Researcher: A lone tryptophan sits toward one end of a long, leucine-rich helical face on our target, a WXG100 family type VII secretion target from Dictyobacter.

The target sequence is: MSSASNTPVTATAAGGSINITDLGGLHYSLNQLLRIQGELQSLIDHDLPMLNNALTASVNGTTVNAYINNYSTWLHAVTSVSSDMQALFNYLNPIVAAVDNTLGY

The starting two-helix minibinder is: MKRRRLRDRIIEKIVDLLDKYIEELEALRAAAREPFRDYRDQDPDSYREFFEALEDLVAEIKAPRRRINWRS

This is the structural model for those sequences.
Amino acid sequence: MSSASNTPVTATAAGGSINITDLGGLHYSLNQLLRIQGELQSLIDHDLPMLNNALTASVNGTTVNAYINNYSTWLHAVTSVSSDMQALFNYLNPIVAAVDNTLGY
Amino acid sequence: MKRRRLRDRIIEKIVDLLDKYIEELEALRAAAREPFRDYRDQDPDSYREFFEALEDLVAEIKAPRRRINWRS
């Protein structure tokens, strides 16, 4: 069968026991990476443009170019981090699924 | 000025998110140790690339934190 059998304490994989808490933690952490990336992307899409508008609207003269260049460089770096977070999730998710299949889940 | 306080709040939110992401990467790394052991033996290059990607991302996240300069 053992078609619907669930073993809550220990995985029955050959060669030893697998800590089910570690597997659950793996999925929880993977989902948290996605959640945090989504929150960062929302800040990039909504909050940072609002900040840029406030900076450029209230400053005239010689300091505007310094703020714009520093902001643009920093925005690019944070945007790259968010993009790499998304790529990491897309890379890890299938691997975690393969681990599940190897363990028989 | 409200402009500086808005900037400080947004930076604090971003730094907090980056710190939380690093914490979750470390938790993921710890949780992956046993399940990925058999995967390592079958495909050691992919195993190495997985953990190197985690380390590279941590370094990339820390760079924006160091570059935040709000001396206006």
């Amino acid at each position: 069968m053992s078609s619907a059998s669930n073993t809550p304490v220990t995985a029955t994989a050959a060669g030893g026991s697998i800590n089910i808490t570690d597997l659950g933690g793996l999925h929880y952490s993977l989902n948290q990476l996605l959640r945090i990336q989504g929150e960062l992307q929302s800040l990039i899409d909504h909050d940072l443009p609002m900040l840029n508008n406030a900076l450029t609207a209230s400053v005239n003269g010689t300091t505007v170019n310094a703020y714009i260049n520093n902001y643009s460089t920093w925005l690019h770096a944070v945007t790259s981090v968010s993009s790499d977070m998304q790529a990491l999730f897309n890379y890890l998710n299938p691997i975690v699924a393969a681990v599940d299949n190897t363990l028989g889940y | 000025m409200k402009r500086r306080r808005l900037r400080d709040r947004i930076i604090e939110k971003i730094v907090d998110l980056l710190d939380k992401y690093i914490e979750e990467l470390e938790a993921l790394r710890a949780a992956a140790r046993e399940p990925f052991r058999d995967y390592r033996d079958q495909d050691p290059d992919s195993y190495r690339e997985f953990f190197e990607a985690l380390e590279d991302l941590v370094a990339e996240i820390k760079a924006p934190r160091r570059r935040i300069n709000w001396r206006s």

What kind of evidence do we have?

Modeller: Every structure and outcome here is computed, and none rests on a binding measurement. Each round mutates the reference, meaning the best binder so far.

Researcher: What do R3N and L17Q do?

Modeller: The pair is predicted to be harmful. Binder R3 only grazes the target, but L17 lies against target I36, E39, L40 and L43, a mostly greasy patch that probably suits glutamine poorly. The variant cannot be placed reliably.

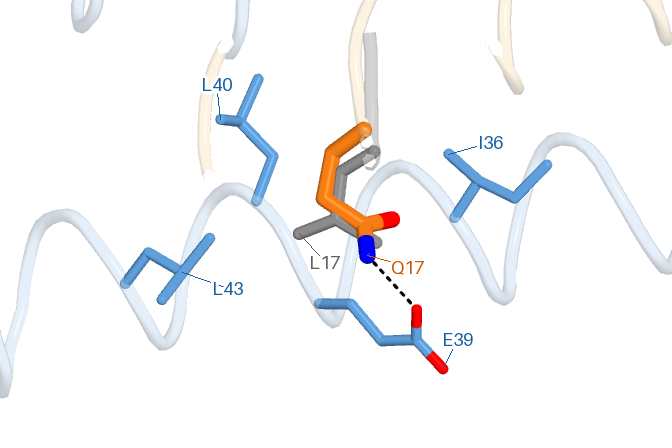
L17Q beside target I36, E39, L40 and L43, with the old side chain gray, the new one orange and target residues blue. Here and below, any dashes link polar atoms that lie close in one sampled model; the text goes by what most predictions agree on, which may be fewer bonds.

Researcher: And K13E, I14Y, L17H and L57W?

Modeller: They are predicted to be very harmful, and the pose becomes uncertain. Binder I14 normally fits against target L40, L48 and W74. Rings at 14, 17 and 57 may crowd the interface, while E13 brings acid near an acidic stretch of the target.

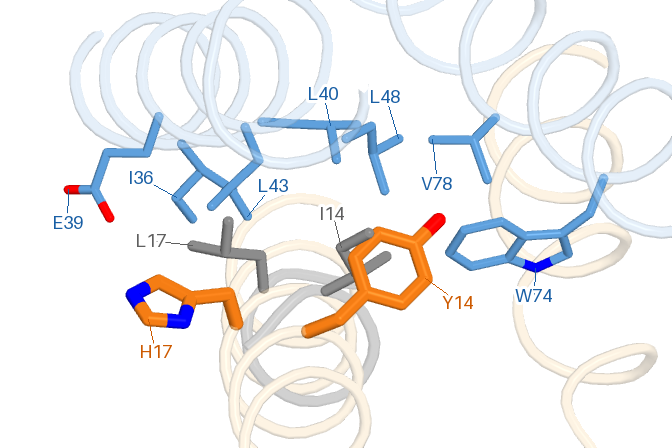
I14Y and L17H on the reference pose, near target L40, L43 and W74.

Researcher: How about E24D, L25A, A32N and E60I?

Modeller: Substantial harm is predicted. In the reference, E24 reaches target Q32 and I36, and L25 meets target L33. Shortening both could leave a gap, though no dependable pose shows it.

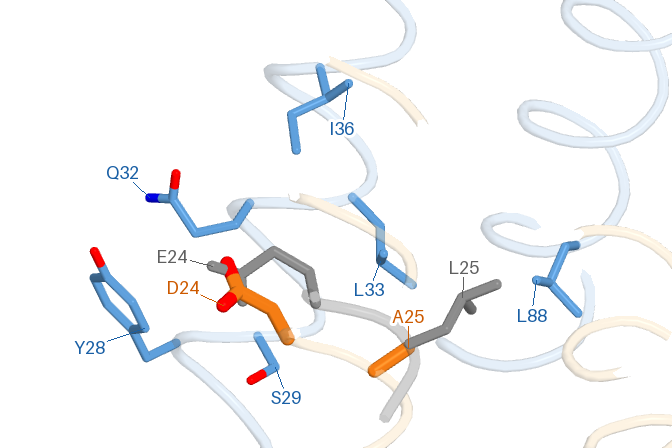
E24D and L25A on the reference pose, near target Q32, L33 and I36.

Researcher: What about E60F with R67K?

Modeller: This is predicted to be harmless, but no improvement, so the reference stays. F60 meets target W74 and removes an acid beside target D84, while K67 makes no lasting contact. Binder L57 and I61 lose target M85, and L54 loses target L88, perhaps cancelling any gain.

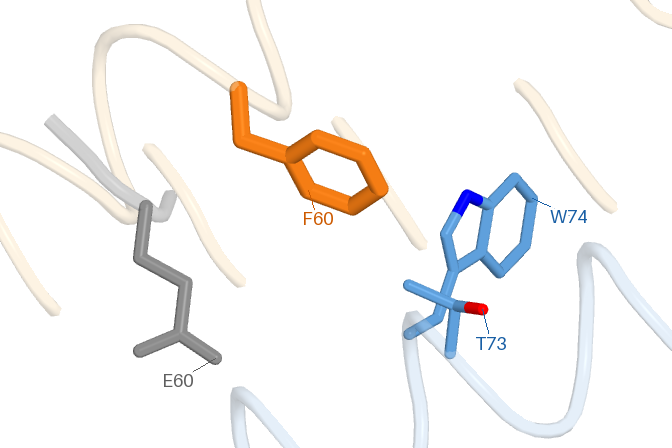
E60F near target T73 and W74, with the old binder laid onto the new pose.

Researcher: Take R3A, L17E, L25Y and L28A.

Modeller: The set is predicted to be severely harmful, with no trustworthy placement. L17E puts charge where leucine covered hydrophobic surface, and L28A trims a side chain resting on target L26 and S29. Either could contribute.

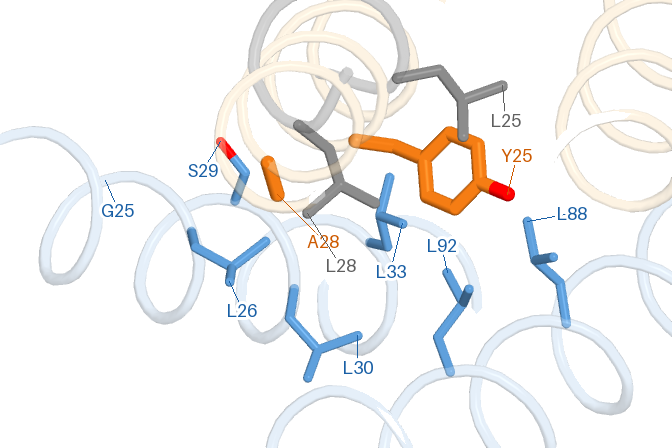
L28A and L25Y on the reference pose, near target L26, S29 and L33.

Researcher: What happens with A27L and A31I?

Modeller: They are predicted to be harmful. Binder A27 skims target S29, and A31 sits against target G25 and L26. Glycine lets helices approach closely, so larger side chains may not fit, but the variant's position is unresolved.

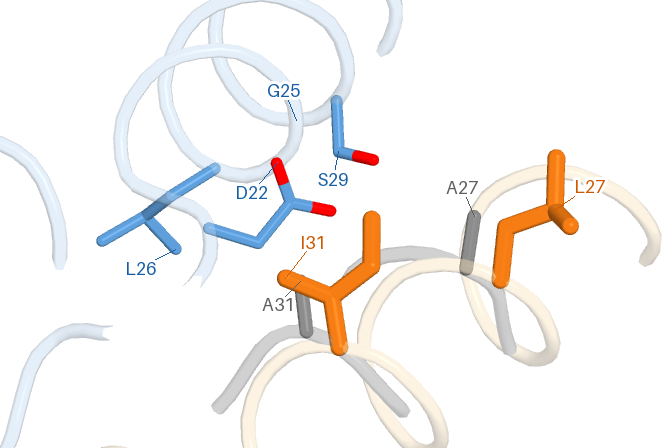
A31I and A27L near target G25, L26 and S29.

Researcher: And I10V with L28E?

Modeller: These are predicted to be strongly harmful, leaving the binding mode unclear. Valine shortens a side chain touching target D47, L48 and L51. Glutamate replaces the leucine beside target L26, where burying a charge would probably be costly.

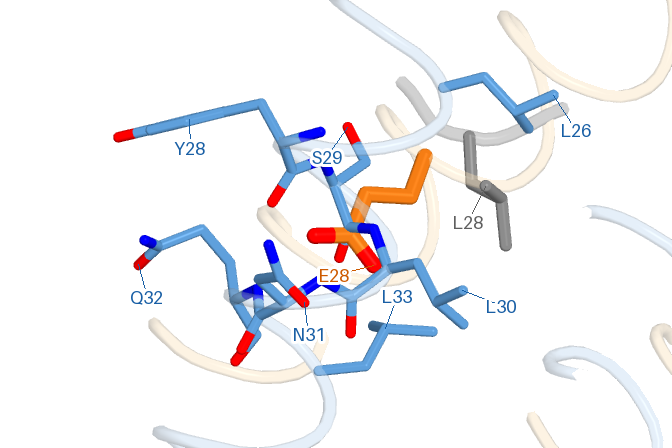
L28E on the reference pose, near target L26, S29 and L30.

Researcher: How do L25A, L28A and F50N fare?

Modeller: Again, the change is predicted to be very harmful. The original side chains cover target L33, L26 and L92 respectively. No convincing complex emerges, plausibly because so much hydrophobic surface goes at once.

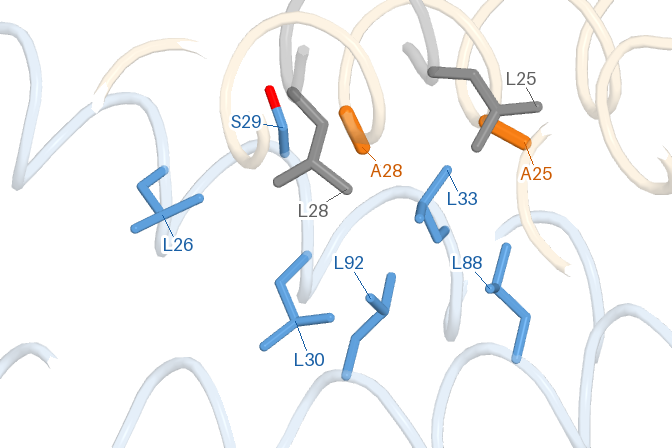
L28A and L25A on the reference pose, near target L26, L30 and L33.

Researcher: What of Y21L, E24L, F50I and E60N?

Modeller: The combination is predicted to be highly harmful, with an unsettled pose. Binder Y21 spans target L33, I36 and M85, and F50 rests on target L92. Smaller, non-aromatic replacements may fill those spaces poorly.

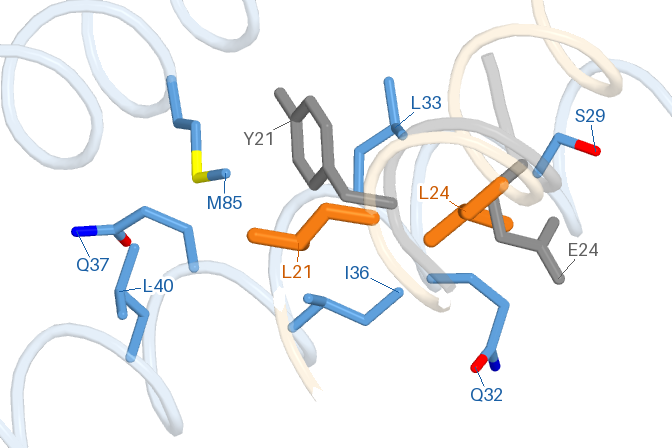
Y21L and E24L on the reference pose, near target L33, I36 and M85.

Researcher: Consider L18I, A27W and Y39N.

Modeller: They are predicted to be harmful and give no reliable arrangement. The original residues only brush the target, Y39 at target I95, so the contacts do not explain this result.

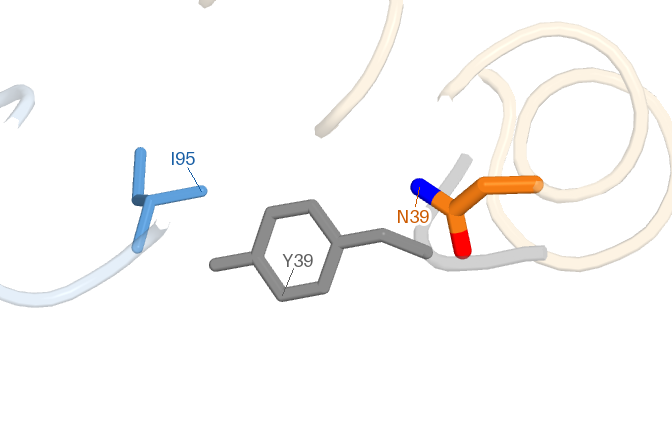
Y39N near target I95.

Researcher: What about Y21L with I61V?

Modeller: Harm is predicted here too. Both binder positions touch target M85 in the reference, and both shrink. Looser packing is a reasonable guess, although the new pose is doubtful.

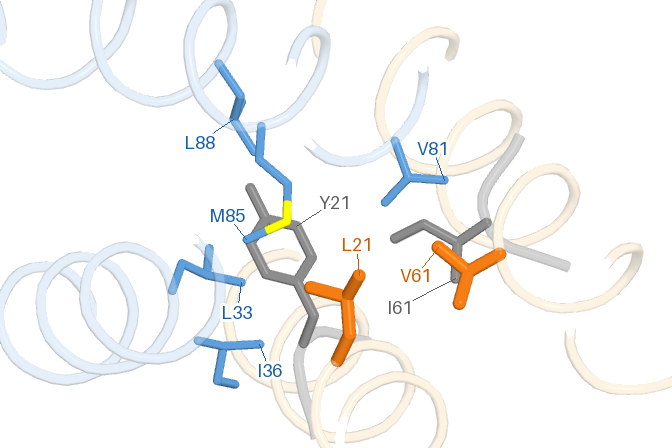
Y21L and I61V near target L33, I36 and M85.

Researcher: And I10H with A31M?

Modeller: That is predicted to be very harmful, with no clear docking. Histidine brings polarity to target L48 and L51, while methionine may be too bulky against target G25.

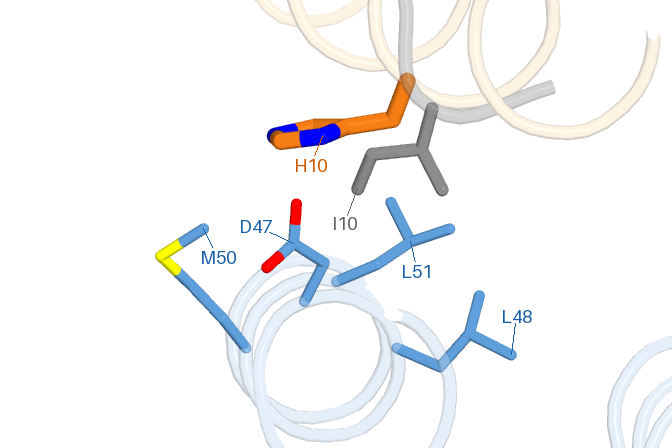
I10H on the reference pose, near target D47, L48 and L51.

Researcher: How about I11R, E24T and E34G?

Modeller: The trio is predicted to be helpful and becomes the reference. Where E24 touched target Q32 and I36, the compact, uncharged T24 meets target S29, Q32 and L33. R11 gives up the isoleucine's contact with target W74, but binder R7 gains one. G34 has no stable partner, and binder E60 and I61 lose their packing. Threonine may fit better, but its effect is not isolated.

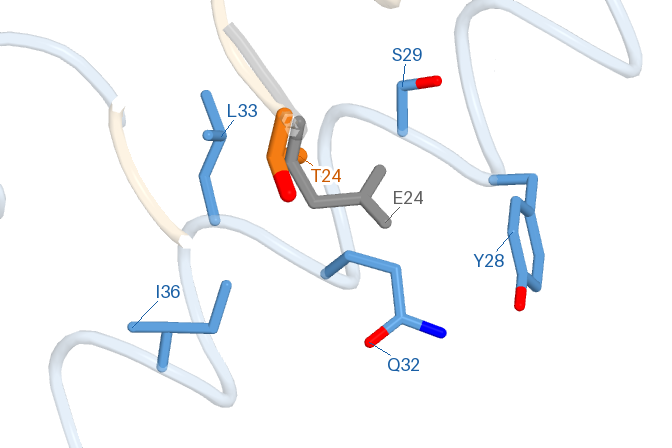
E24T near target S29, Q32, L33 and I36.

Researcher: From there, what do L17V, Y21A, T24E and A53E do?

Modeller: They are predicted to be severely harmful, and the pose is no longer credible. Shrinking binder L17 and Y21 probably uncovers target I36, which both touch. The round also reverses the change at 24 and puts charge where A53 meets target Y91.

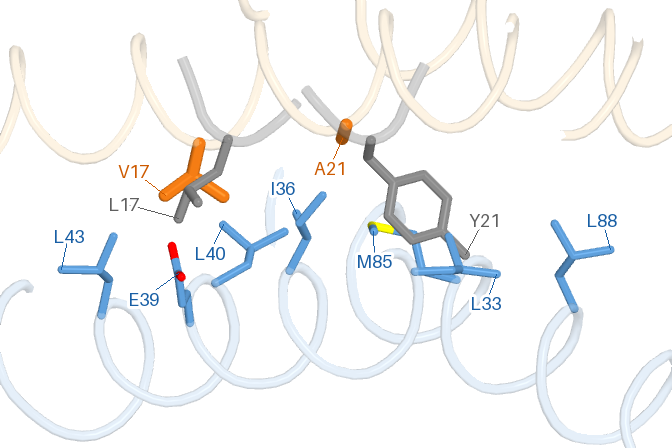
L17V and Y21A near target L33, I36, L40 and M85.

Researcher: And L57F with R71S?

Modeller: This pair is predicted to be very helpful and is carried forward. Binder L57 reached only target L88 in the reference, whereas F57 covers target D84, M85 and L88. Binder Y21 also gains target L88, Y39 gains A98, and I68 gains A77. Position 71 has no lasting contact either way, so the broad ring is the likelier cause, though it is never tried alone.

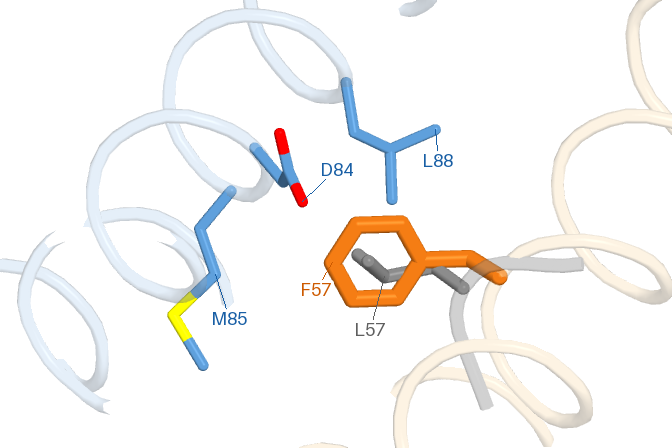
L57F near target D84, M85 and L88.

Researcher: What about I10P, R37M and Y39N?

Modeller: They are predicted to be strongly harmful. P10 touches target L48 and L51 but drops D47 and W74, and proline may distort the helix. N39 abandons target A98, V99 and T102, which the tyrosine covered. Position 37 stays out of contact.

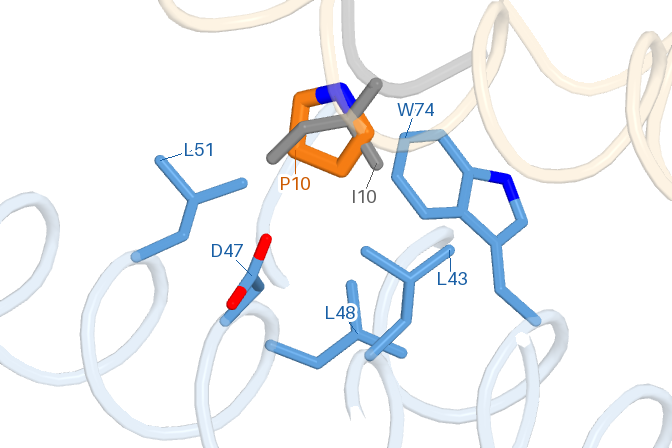
I10P near target D47, L48, L51 and W74.

Researcher: Take D38M, Q42L, L54R and I61L.

Modeller: These are predicted to be very harmful, and the binder shifts. R54 leaves the leucine's partner, target L92, and forms a salt bridge with target D84. M38 finds target A14, L61 finds W74, and L42 loses T102. Binder Y21 and L25 lose hydrophobic contacts, which the new pairings apparently cannot replace.

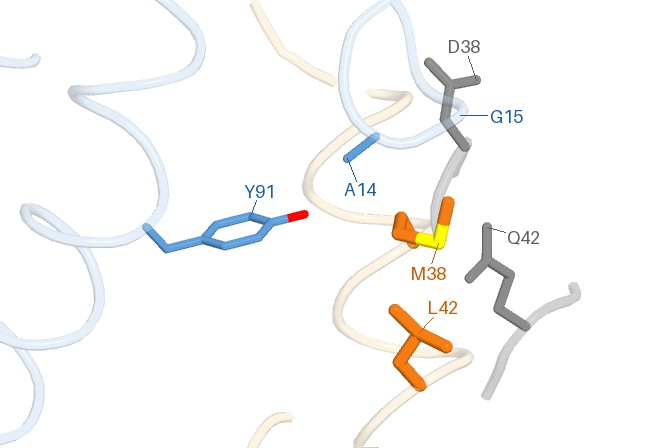
D38M and Q42L near target A14, G15 and Y91, with the old binder laid onto the new pose.

Researcher: How do I10L and F36A fare?

Modeller: A large harmful effect is predicted. L10 keeps the isoleucine's contacts with target D47, L51 and W74. A36 loses the phenylalanine's hold on target L26, I95 and V99, making the missing ring the stronger suspect.

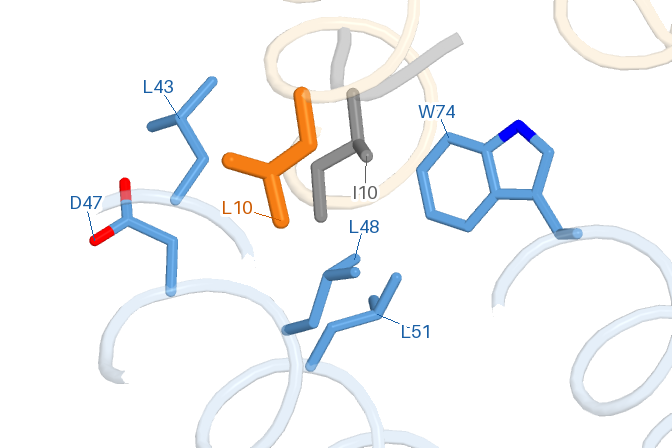
I10L near target D47, L51 and W74.

Researcher: And D38R, D41V, R67M and S72P?

Modeller: The set is predicted to be helpful and is kept. R38 rests on target L103, which aspartate only grazed. M67 trades a faint touch on target A77 for packing on T73, and the previously unengaged position 72 makes a backbone hydrogen bond to target N70. V41 remains out of contact. Binder S71 gains target W74, while I68 loses A77. Added contact at both ends may explain the gain.

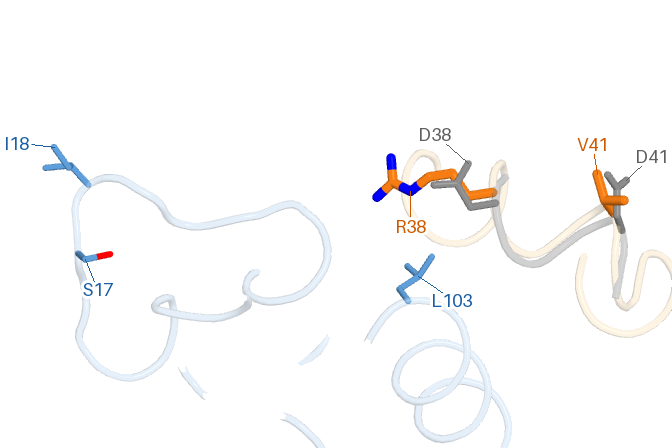
D38R and D41V near target S17, I18 and L103.

Researcher: Which design is best overall?

Modeller: This one, carrying I11R, E24T, E34G, D38R, D41V, L57F, R67M, R71S and S72P. It is predicted to be far better than the start, with a confidently modelled interface.

Its sequence is: MKRRRLRDRIREKIVDLLDKYIETLEALRAAARGPFRRYRVQDPDSYREFFEALEDFVAEIKAPRRMINWSP

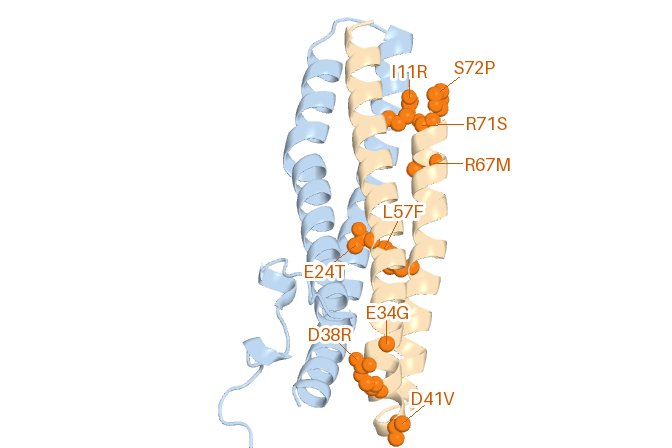
The whole final complex, with the target pale blue, the binder pale orange and side chains differing from the start as orange spheres.

Researcher: So what does this target want?

Modeller: The predictions favor continuous hydrophobic cover, though mutations come in groups, so individual preferences are inferences. That means aliphatic side chains at binder 10, 14, 17, 25 and 28, along the target helices from L26 to L51. It means aromatic rings at binder 21, 36, 39, 50 and 57, covering target M85 through V99, with leucine at 54 against target L92. Compact residues suit binder 24 and 31.

Around target W74, the favored design packs binder R7, I10, R11, I68 and S71. Polar contacts line the edges: binder R3, K13, Q42 and E49 pair with target S58, D47, T102 and Y91 respectively. The predictions argue against shrinking the aromatic rings, putting charged or polar groups at binder 17, 28 or 54, placing proline at 10, or adding bulk opposite target G25.